# Shaping a minibinder against a DUF7832 protein

The starting design is a 64-residue minibinder that presents two helices and a loop to a DUF7832 domain-containing protein from *Parenemella sanctibonifatiensis*. Nothing here has been assayed: every structure and every effect on binding is a model's prediction.

Target: MTSKFDDMDWHLGGDDFPDDLPEEAAATHIGMYFTWLVERGLVGEDLVREHGAALDQVRSGQLRGSGFIVDQCDGQLLAQYLTEVGAAFTEHVYDSYLEEYGNWGDPNVNIYALPDNDETYSEVQDLLDSRFAEWDPS

Starting binder: ETLAERFRRVARFYLISRVYTYEVGGEFFVEIRDGDFVYVYRVTEENFEEVLERLREFMRELRR

On the binder's first helix, Phe13 sits among the target's His11, His29, Leu98, Tyr101, Gly102, Ile111 and Tyr112. In the loop that follows, Ser17 forms a backbone hydrogen bond with the target's Trp10, against which the binder's Ile16, Met59, Leu62 and Arg63 pack. Arginines on the second helix pair with the target's Asp95 and Glu99.

Each mutant is built on the current lead, the best design so far, and compared with it. Mutated positions always belong to the binder.

## The loop and the helices around it

The first mutant has alanine in place of Leu15, which packs on the target's Asp16, and glutamine in place of Arg60, which forms a salt bridge with the target's Asp95. The predicted result is a loss in binding. Ala15 touches the target's Trp10 instead, while Gln60 finds no steady partner. Removing the charge pair is a plausible cause, though either mutation could contribute.

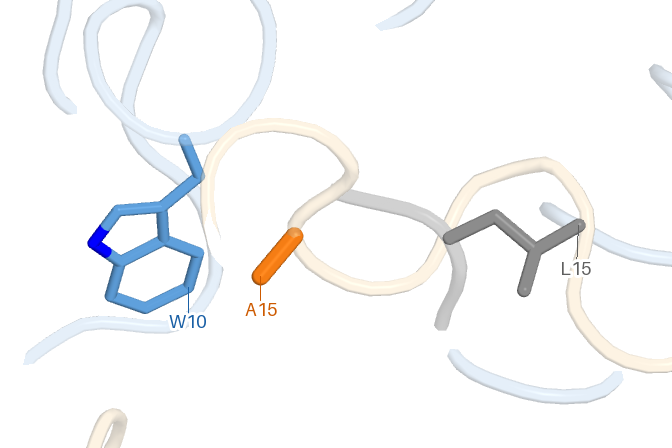
Alanine in place of Leu15 near the target's Trp10, with the old binder laid onto the new pose; the old side chain is gray, the new one orange and the target blue. The close-ups each come from a single predicted structure, whose polar contacts are dashed; some don't hold up in repeat predictions, and the text doesn't count them.

Next, threonine goes in place of Arg56, partner of the target's Glu99, and lysine in place of Arg63, which bonds to the backbone of target residues 3 to 5, packs on Trp10 and pairs with Asp95. The predicted effect is much weaker binding. No reliable pose emerges. Threonine cannot form a salt bridge, and lysine keeps the charge but lacks the flat guanidinium group that may let Arg63 hold several partners.

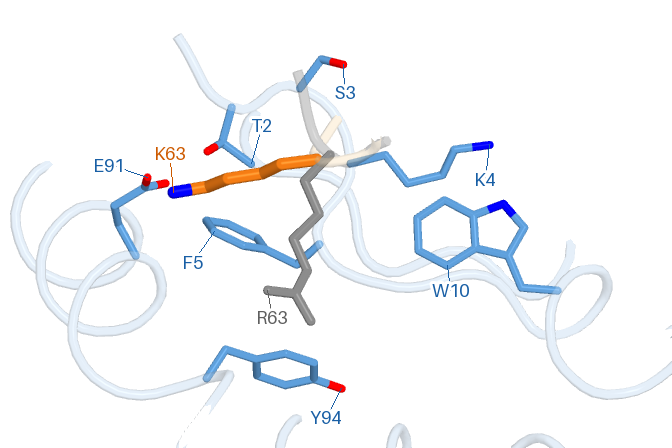
Lysine in place of Arg63, laid onto the earlier pose near the target's Lys4, Phe5 and Trp10.

Another mutant carries tyrosine in place of the enclosed Phe13 and phenylalanine in place of Ile16, which rests on the target's Trp10. It is predicted to perform far worse than the current lead. Its placement is uncertain, but both side chains grow, so crowding is a reasonable guess.

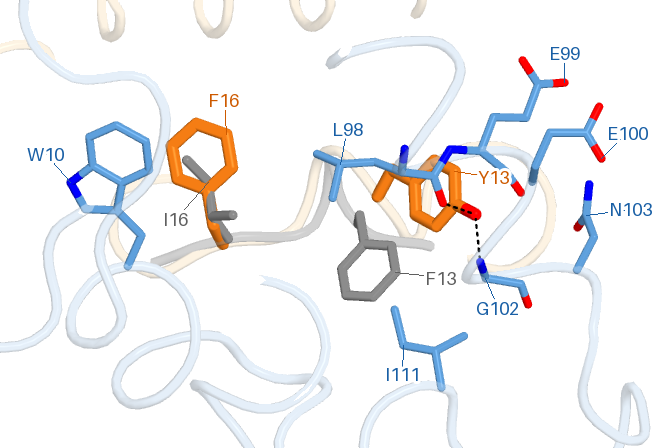
Tyrosine in place of Phe13 and phenylalanine in place of Ile16, with the target's Trp10, Leu98 and Ile111.

Methionine in place of Arg9, which has no steady contact, is paired with serine in place of Arg64, whose backbone bonds to the target's Ser3. The pair is expected to leave binding about as it is. Met9 reaches the target's Pro107, and Ser64 only grazes its Met1 and Ser3. Neither arginine seems essential here, and the starting design remains the lead.

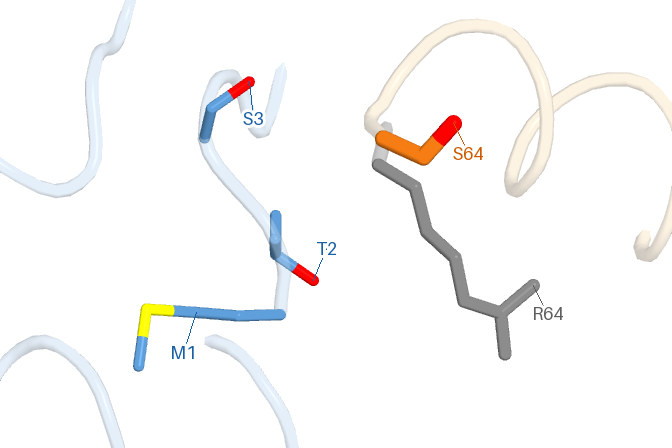
Serine in place of Arg64 beside the target's Met1, Thr2 and Ser3.

The next mutant has tyrosine in place of Leu15, phenylalanine in place of Ile16 and lysine in place of Tyr20. The old residues respectively pack on the target's Asp16, pack on its Trp10 and brush its Asp15. The computed verdict is a loss. Tyr15 and Lys20 keep similar contacts, but Phe16 scarcely meets the target's Trp10, suggesting that a ring fits less well than isoleucine.

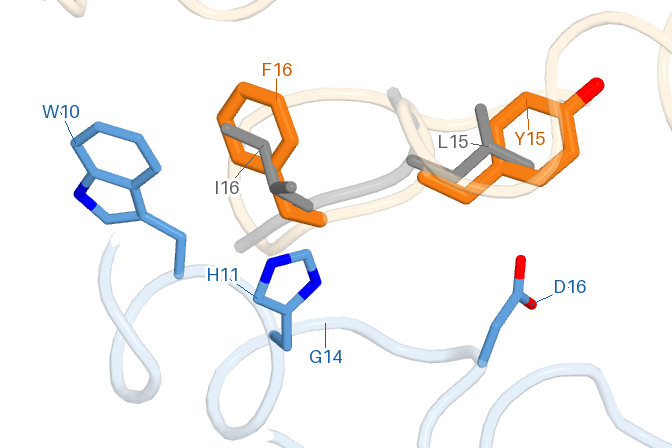
Tyrosine in place of Leu15 and phenylalanine in place of Ile16, near the target's Trp10 and Asp16.

Glycine in place of Arg60 and phenylalanine in place of Arg63 alter both partners of the target's Asp95. Binding is predicted to become much weaker. The model finds no convincing arrangement. Neither replacement can pair with a carboxylate, and glycine may also loosen the helix.

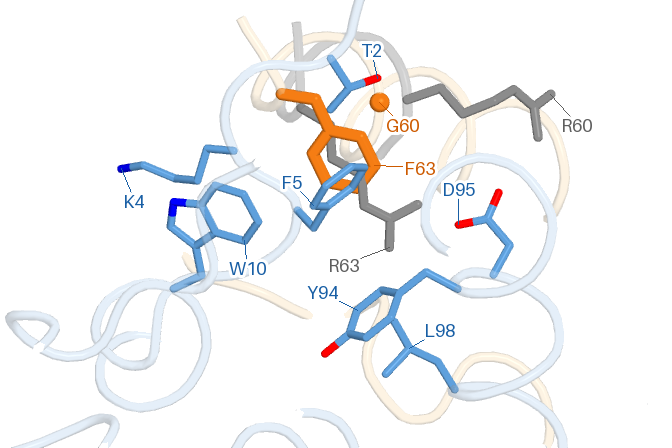
Glycine in place of Arg60 and phenylalanine in place of Arg63, near the target's Phe5, Trp10 and Asp95.

Now glutamate goes in place of Met59, which packs on the target's Trp10, and leucine in place of Arg64, bonded by its backbone to the target's Ser3. This mutant is predicted to perform far better and becomes the current lead. Both contacts survive, and Leu64 adds packing on the target's Met1. The binder's first helix also shifts its contacts from the target's Gly102 toward Leu98 and Tyr101. A nonpolar end residue may suit this site, but the two mutations cannot be separated.

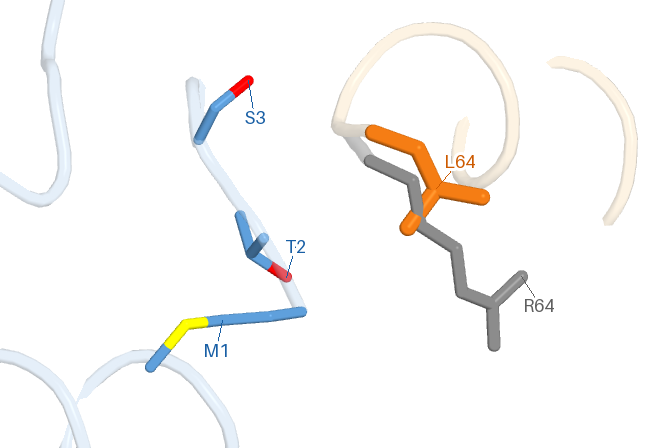
Leucine in place of Arg64 beside the target's Met1, Thr2 and Ser3.

## The face of the first helix

In the current lead, Arg12 bonds to the backbone of the target's Leu98 and Tyr101 and packs on its Ile111, while Ile16 rests on its Trp10. Methionine in place of Arg12, with leucine in place of Ile16, is expected to weaken binding greatly. Without a dependable pose, the cause could be lost hydrogen bonds, altered branching at position 16, or both.

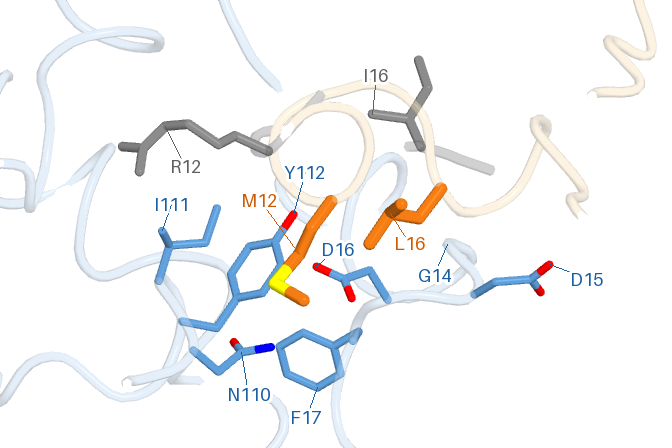
Methionine in place of Arg12 and leucine in place of Ile16, laid onto the earlier pose near the target's Asp16 and Ile111.

The following mutant has glutamate in place of Tyr14, which packs on the target's Leu98, and alanine in place of Glu59, which packs on its Trp10. The prediction is a large loss. The binder has no well-defined position. Both mutations remove packing surface, and Glu14 may bring an unwelcome charge toward the target's Asp95 and Glu99.

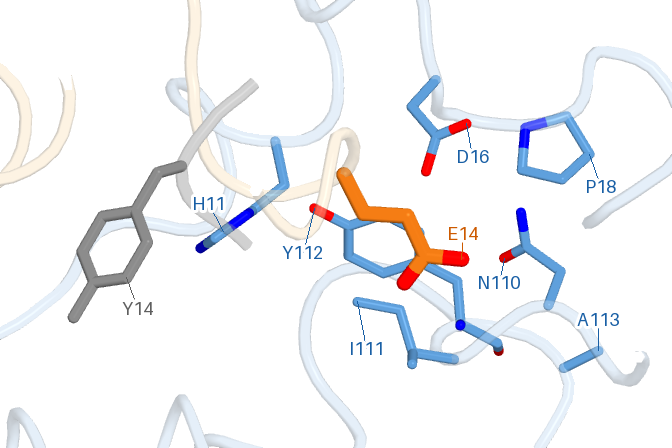
Glutamate in place of Tyr14, laid onto the earlier pose with the target's His11, Asp16 and Ile111.

Leucine in place of Phe13, in the target pocket around Leu98 and Ile111, comes with methionine in place of Glu59, beside the target's Trp10. The predicted effect is stronger binding, and this becomes the current lead. Leu13 keeps the ring's partners, Met59 adds the target's Leu98, and Arg12 regains its bonds to the target's Gly102 and Val109. Leucine may fit the pocket more easily, or methionine may pack better. With Met59 restored, the lead differs from the start only at Leu13 and Leu64, so the accumulated gain does not need Glu59.

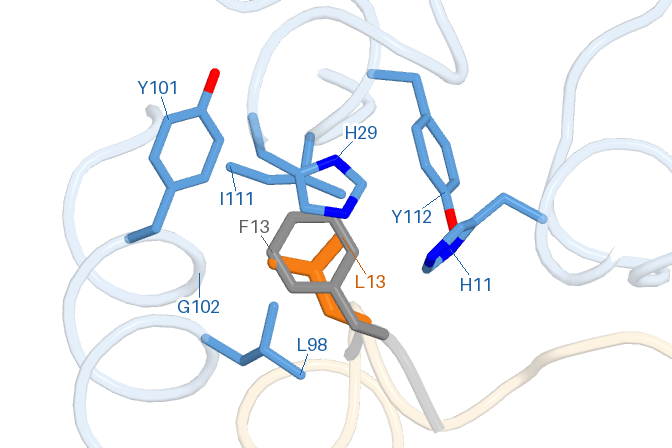
Leucine in place of Phe13 among the target's His11, His29, Leu98, Tyr101 and Ile111.

Arg12 now also packs on the target's Gly102 and Ile111, whereas Arg18 has no steady partner. A mutant with tryptophan in place of Arg12 and phenylalanine in place of Arg18 is predicted to perform on par with the current lead, and is not kept. Trp12 spreads over the target's Gly102, Gly105, Asn110 and Ile111, while Phe18 stays free. Broad packing apparently offsets the lost hydrogen bonds.

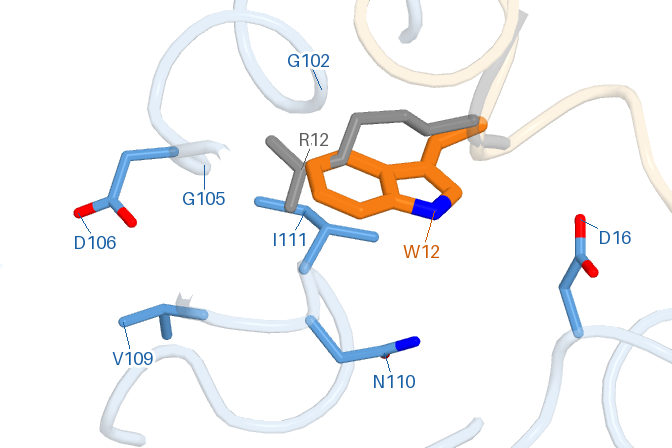
Tryptophan in place of Arg12 near the target's Gly102, Gly105, Asn110 and Ile111.

Tryptophan in place of Arg12 appears again, now with threonine in place of Val38, a strand residue without steady target contact. Binding is expected to stay about the same, so the lead stands. Trp12 covers the target's Gly105 and Val109 through Ile111, Thr38 remains off the interface, and the binder's Arg8 pairs with the target's Asp16. Again the exchange at position 12 looks even.

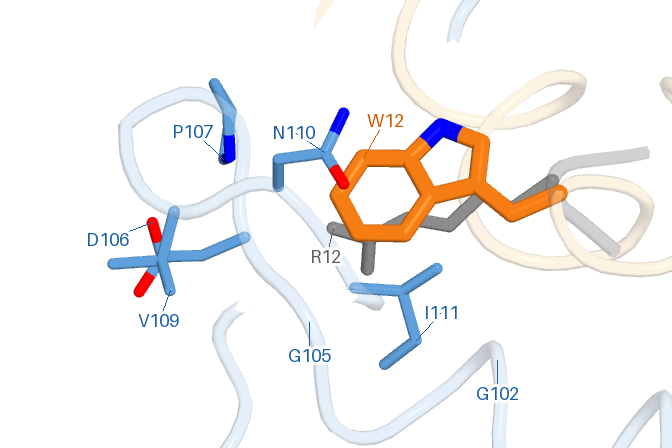
Tryptophan in place of Arg12 alongside the target's Gly105, Val109, Asn110 and Ile111.

## The binder's tail, the loop and its flanks

One mutant has phenylalanine in place of both Tyr20, which packs on the target's Asp15, and Leu64, whose backbone bonds to the target's Ser3. The computed outcome is a large loss. Phe20 keeps its contact, while Phe64 lies on the target's Met1 and Thr2 without the Ser3 bond. The ring may displace the tail, although the missing hydroxyl at position 20 could also matter.

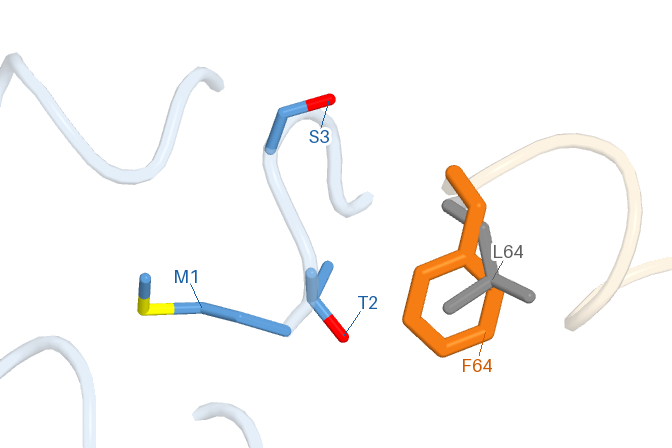
Phenylalanine in place of Leu64 beside the target's Met1, Thr2 and Ser3.

Asparagine in place of Leu15, which skims target residues 14 to 16, accompanies leucine in place of Ile16, which packs on the target's Trp10 and His11. Predicted binding becomes much weaker. Asn15 now meets the target's Trp10, while Leu16 makes only glancing contacts. The loop seems to reseat, perhaps because it depends on isoleucine's branching close to the backbone.

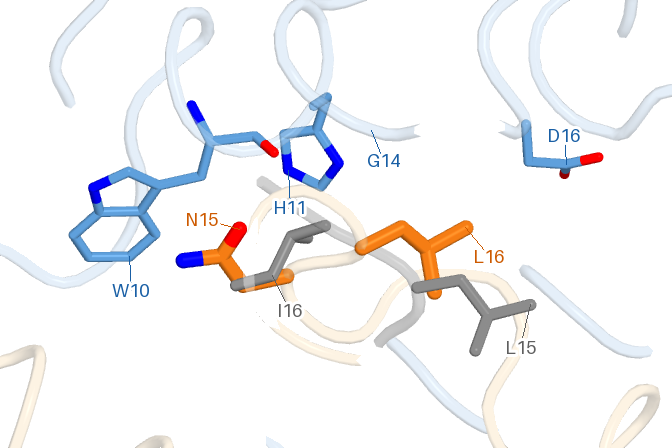
Asparagine in place of Leu15 and leucine in place of Ile16, near the target's Trp10, His11 and Asp16.

Next come phenylalanine in place of Leu13, in the pocket, and proline in place of Tyr14, which packs on the target's Leu98 and bonds to its Asp95 backbone and Glu99. The mutant is modelled as far worse than the current lead. No trustworthy pose results. Earlier leads accommodate Phe13, so suspicion falls on proline, which removes those side-chain contacts and can distort a helix.

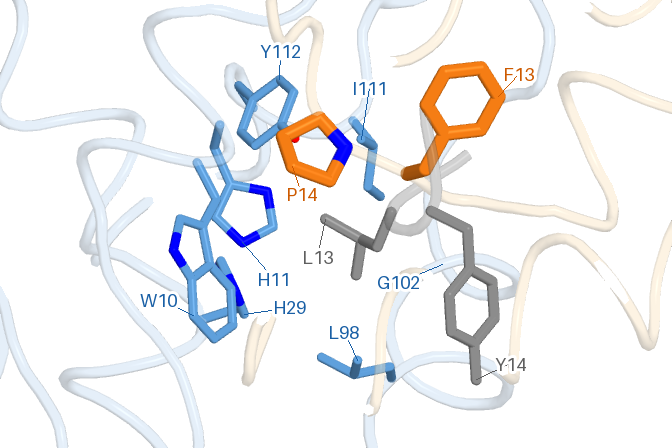
Phenylalanine in place of Leu13 and proline in place of Tyr14, laid onto the earlier pose near the target's His11, Leu98 and Ile111.

Tyrosine in place of Ile16, against the target's Trp10 and His11, is combined with arginine in place of Leu64, bonded to its Ser3. This is expected to weaken binding sharply. Tyr16 keeps both partners, but Arg64 barely reaches the target and the binder's Tyr20 leaves the target's Asp15. Undoing Leu64 probably costs something, and the ring may disturb the loop.

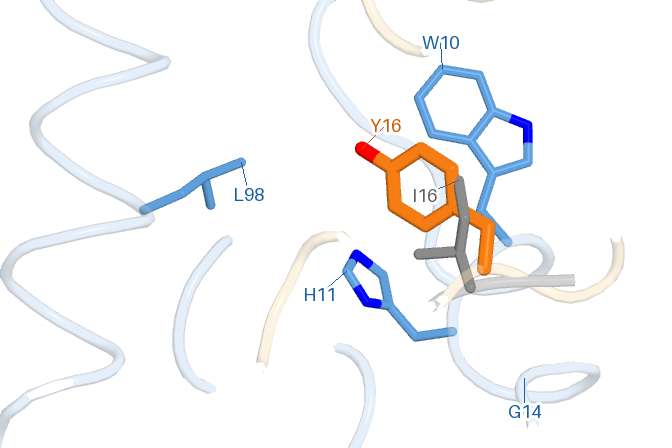
Tyrosine in place of Ile16 near the target's Trp10, His11, Gly14 and Leu98.

Serine in place of Arg9 and alanine in place of Leu15 change residues that only brush the target, at Pro107 and at residues 14 to 16 respectively. The predicted outcome is a large loss. Ser9 has no steady contact, Ala15 grazes the target's Met1, and the binder's Arg12 and Met59 each lose some packing. These contacts do not readily explain so large an effect.

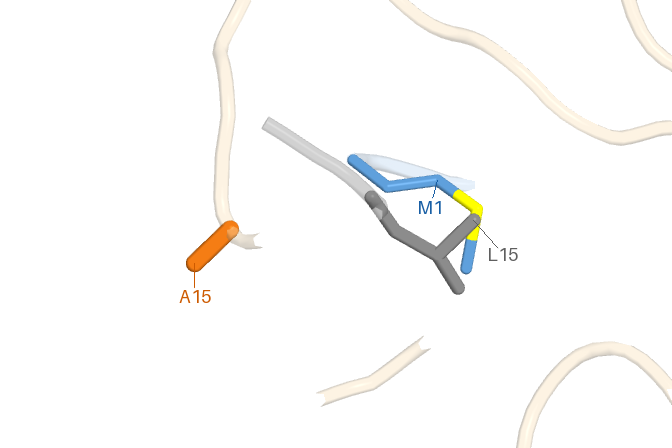
Alanine in place of Leu15 with the target's Met1, the old binder laid onto the new pose.

## Along the first helix and into the loop

Tryptophan in place of Arg12 and threonine in place of Val38 return, joined by alanine in place of Ser17. Arg12 bonds to the target's Gly102 and Val109, Val38 has no steady partner, and Ser17 bonds to the target's Trp10 backbone and packs on its Gly13. The predicted effect is stronger binding, giving a new current lead. Trp12 packs on the target's Val109 through Ile111, Thr38 stays clear, and Ala17 keeps serine's contacts. Because the other two mutations together are neutral, alanine makes the difference in this setting. The contacts do not show why, though a methyl group may sit there more comfortably than a hydroxyl.

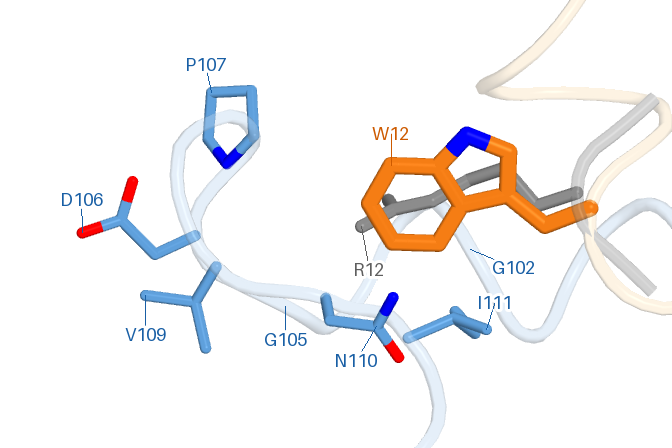
Tryptophan in place of Arg12 against the target's Val109, Asn110 and Ile111.

Asparagine then goes in place of both Arg8, which pairs with the target's Asp16, and Arg9, which brushes its Glu99, Gly102 and Asn103. The mutant is predicted to perform far worse than the current lead. Its pose is unresolved. It gives up positive charge facing an acidic target, and asparagine is a poor helix former.

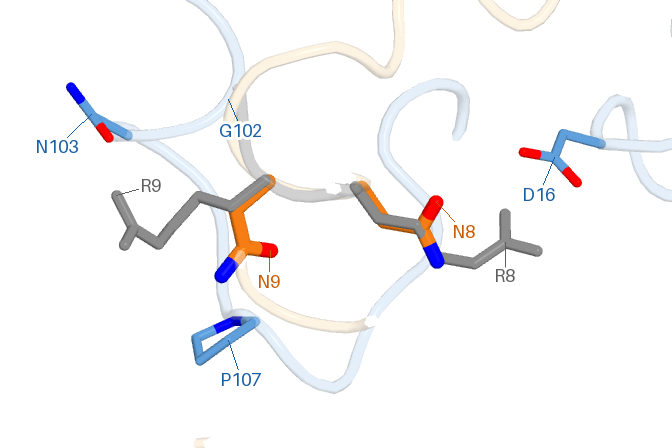
Asparagine in place of Arg8 and Arg9, laid onto the earlier pose near the target's Asp16, Gly102 and Asn103.

## What the target asks of a binder

The best design carries Trp12, Leu13, Ala17, Thr38 and Leu64. It is predicted to bind far better than the start, with a confidently modelled interface.

Final binder: ETLAERFRRVAWLYLIARVYTYEVGGEFFVEIRDGDFTYVYRVTEENFEEVLERLREFMRELRL

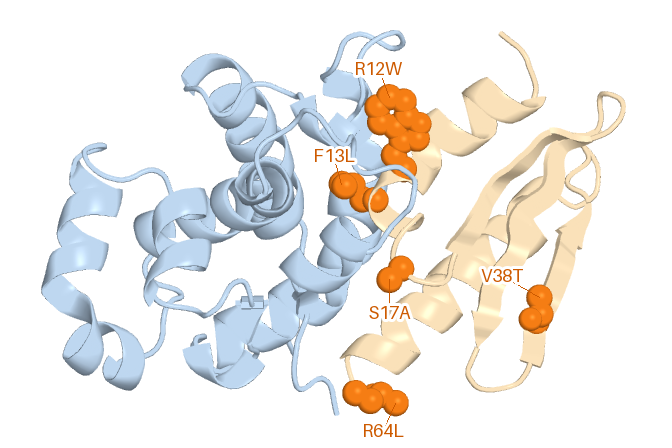
The final complex, with the target pale blue, the binder pale orange and side chains that differ from the start as orange spheres.

The predictions favor a nonpolar center. Binder position 13 takes leucine in the pocket lined by the target's His11, His29, Leu98, Tyr101, Ile111 and Tyr112, with tryptophan or arginine beside it at position 12. The binder's Ile16, Met59 and Leu62 cover the target's Trp10. Alanine is preferred to serine at position 17, where the backbone supplies the hydrogen bond, and leucine suits position 64.

Around that center, they favor keeping the binder's Arg8 for the target's Asp16, Arg56 and Tyr14 for its Glu99, and Arg60 and Arg63 for its Asp95, with the backbone at positions 63 and 64 bonded near the target's N-terminus.

They argue against replacing those arginines, Leu15 or Ile16, and against tyrosine at position 13, glutamate or proline at 14, and phenylalanine at 64. Each of these changes comes with at least one other, so the warnings are firmest where losses recur, above all at binder positions 15 and 16.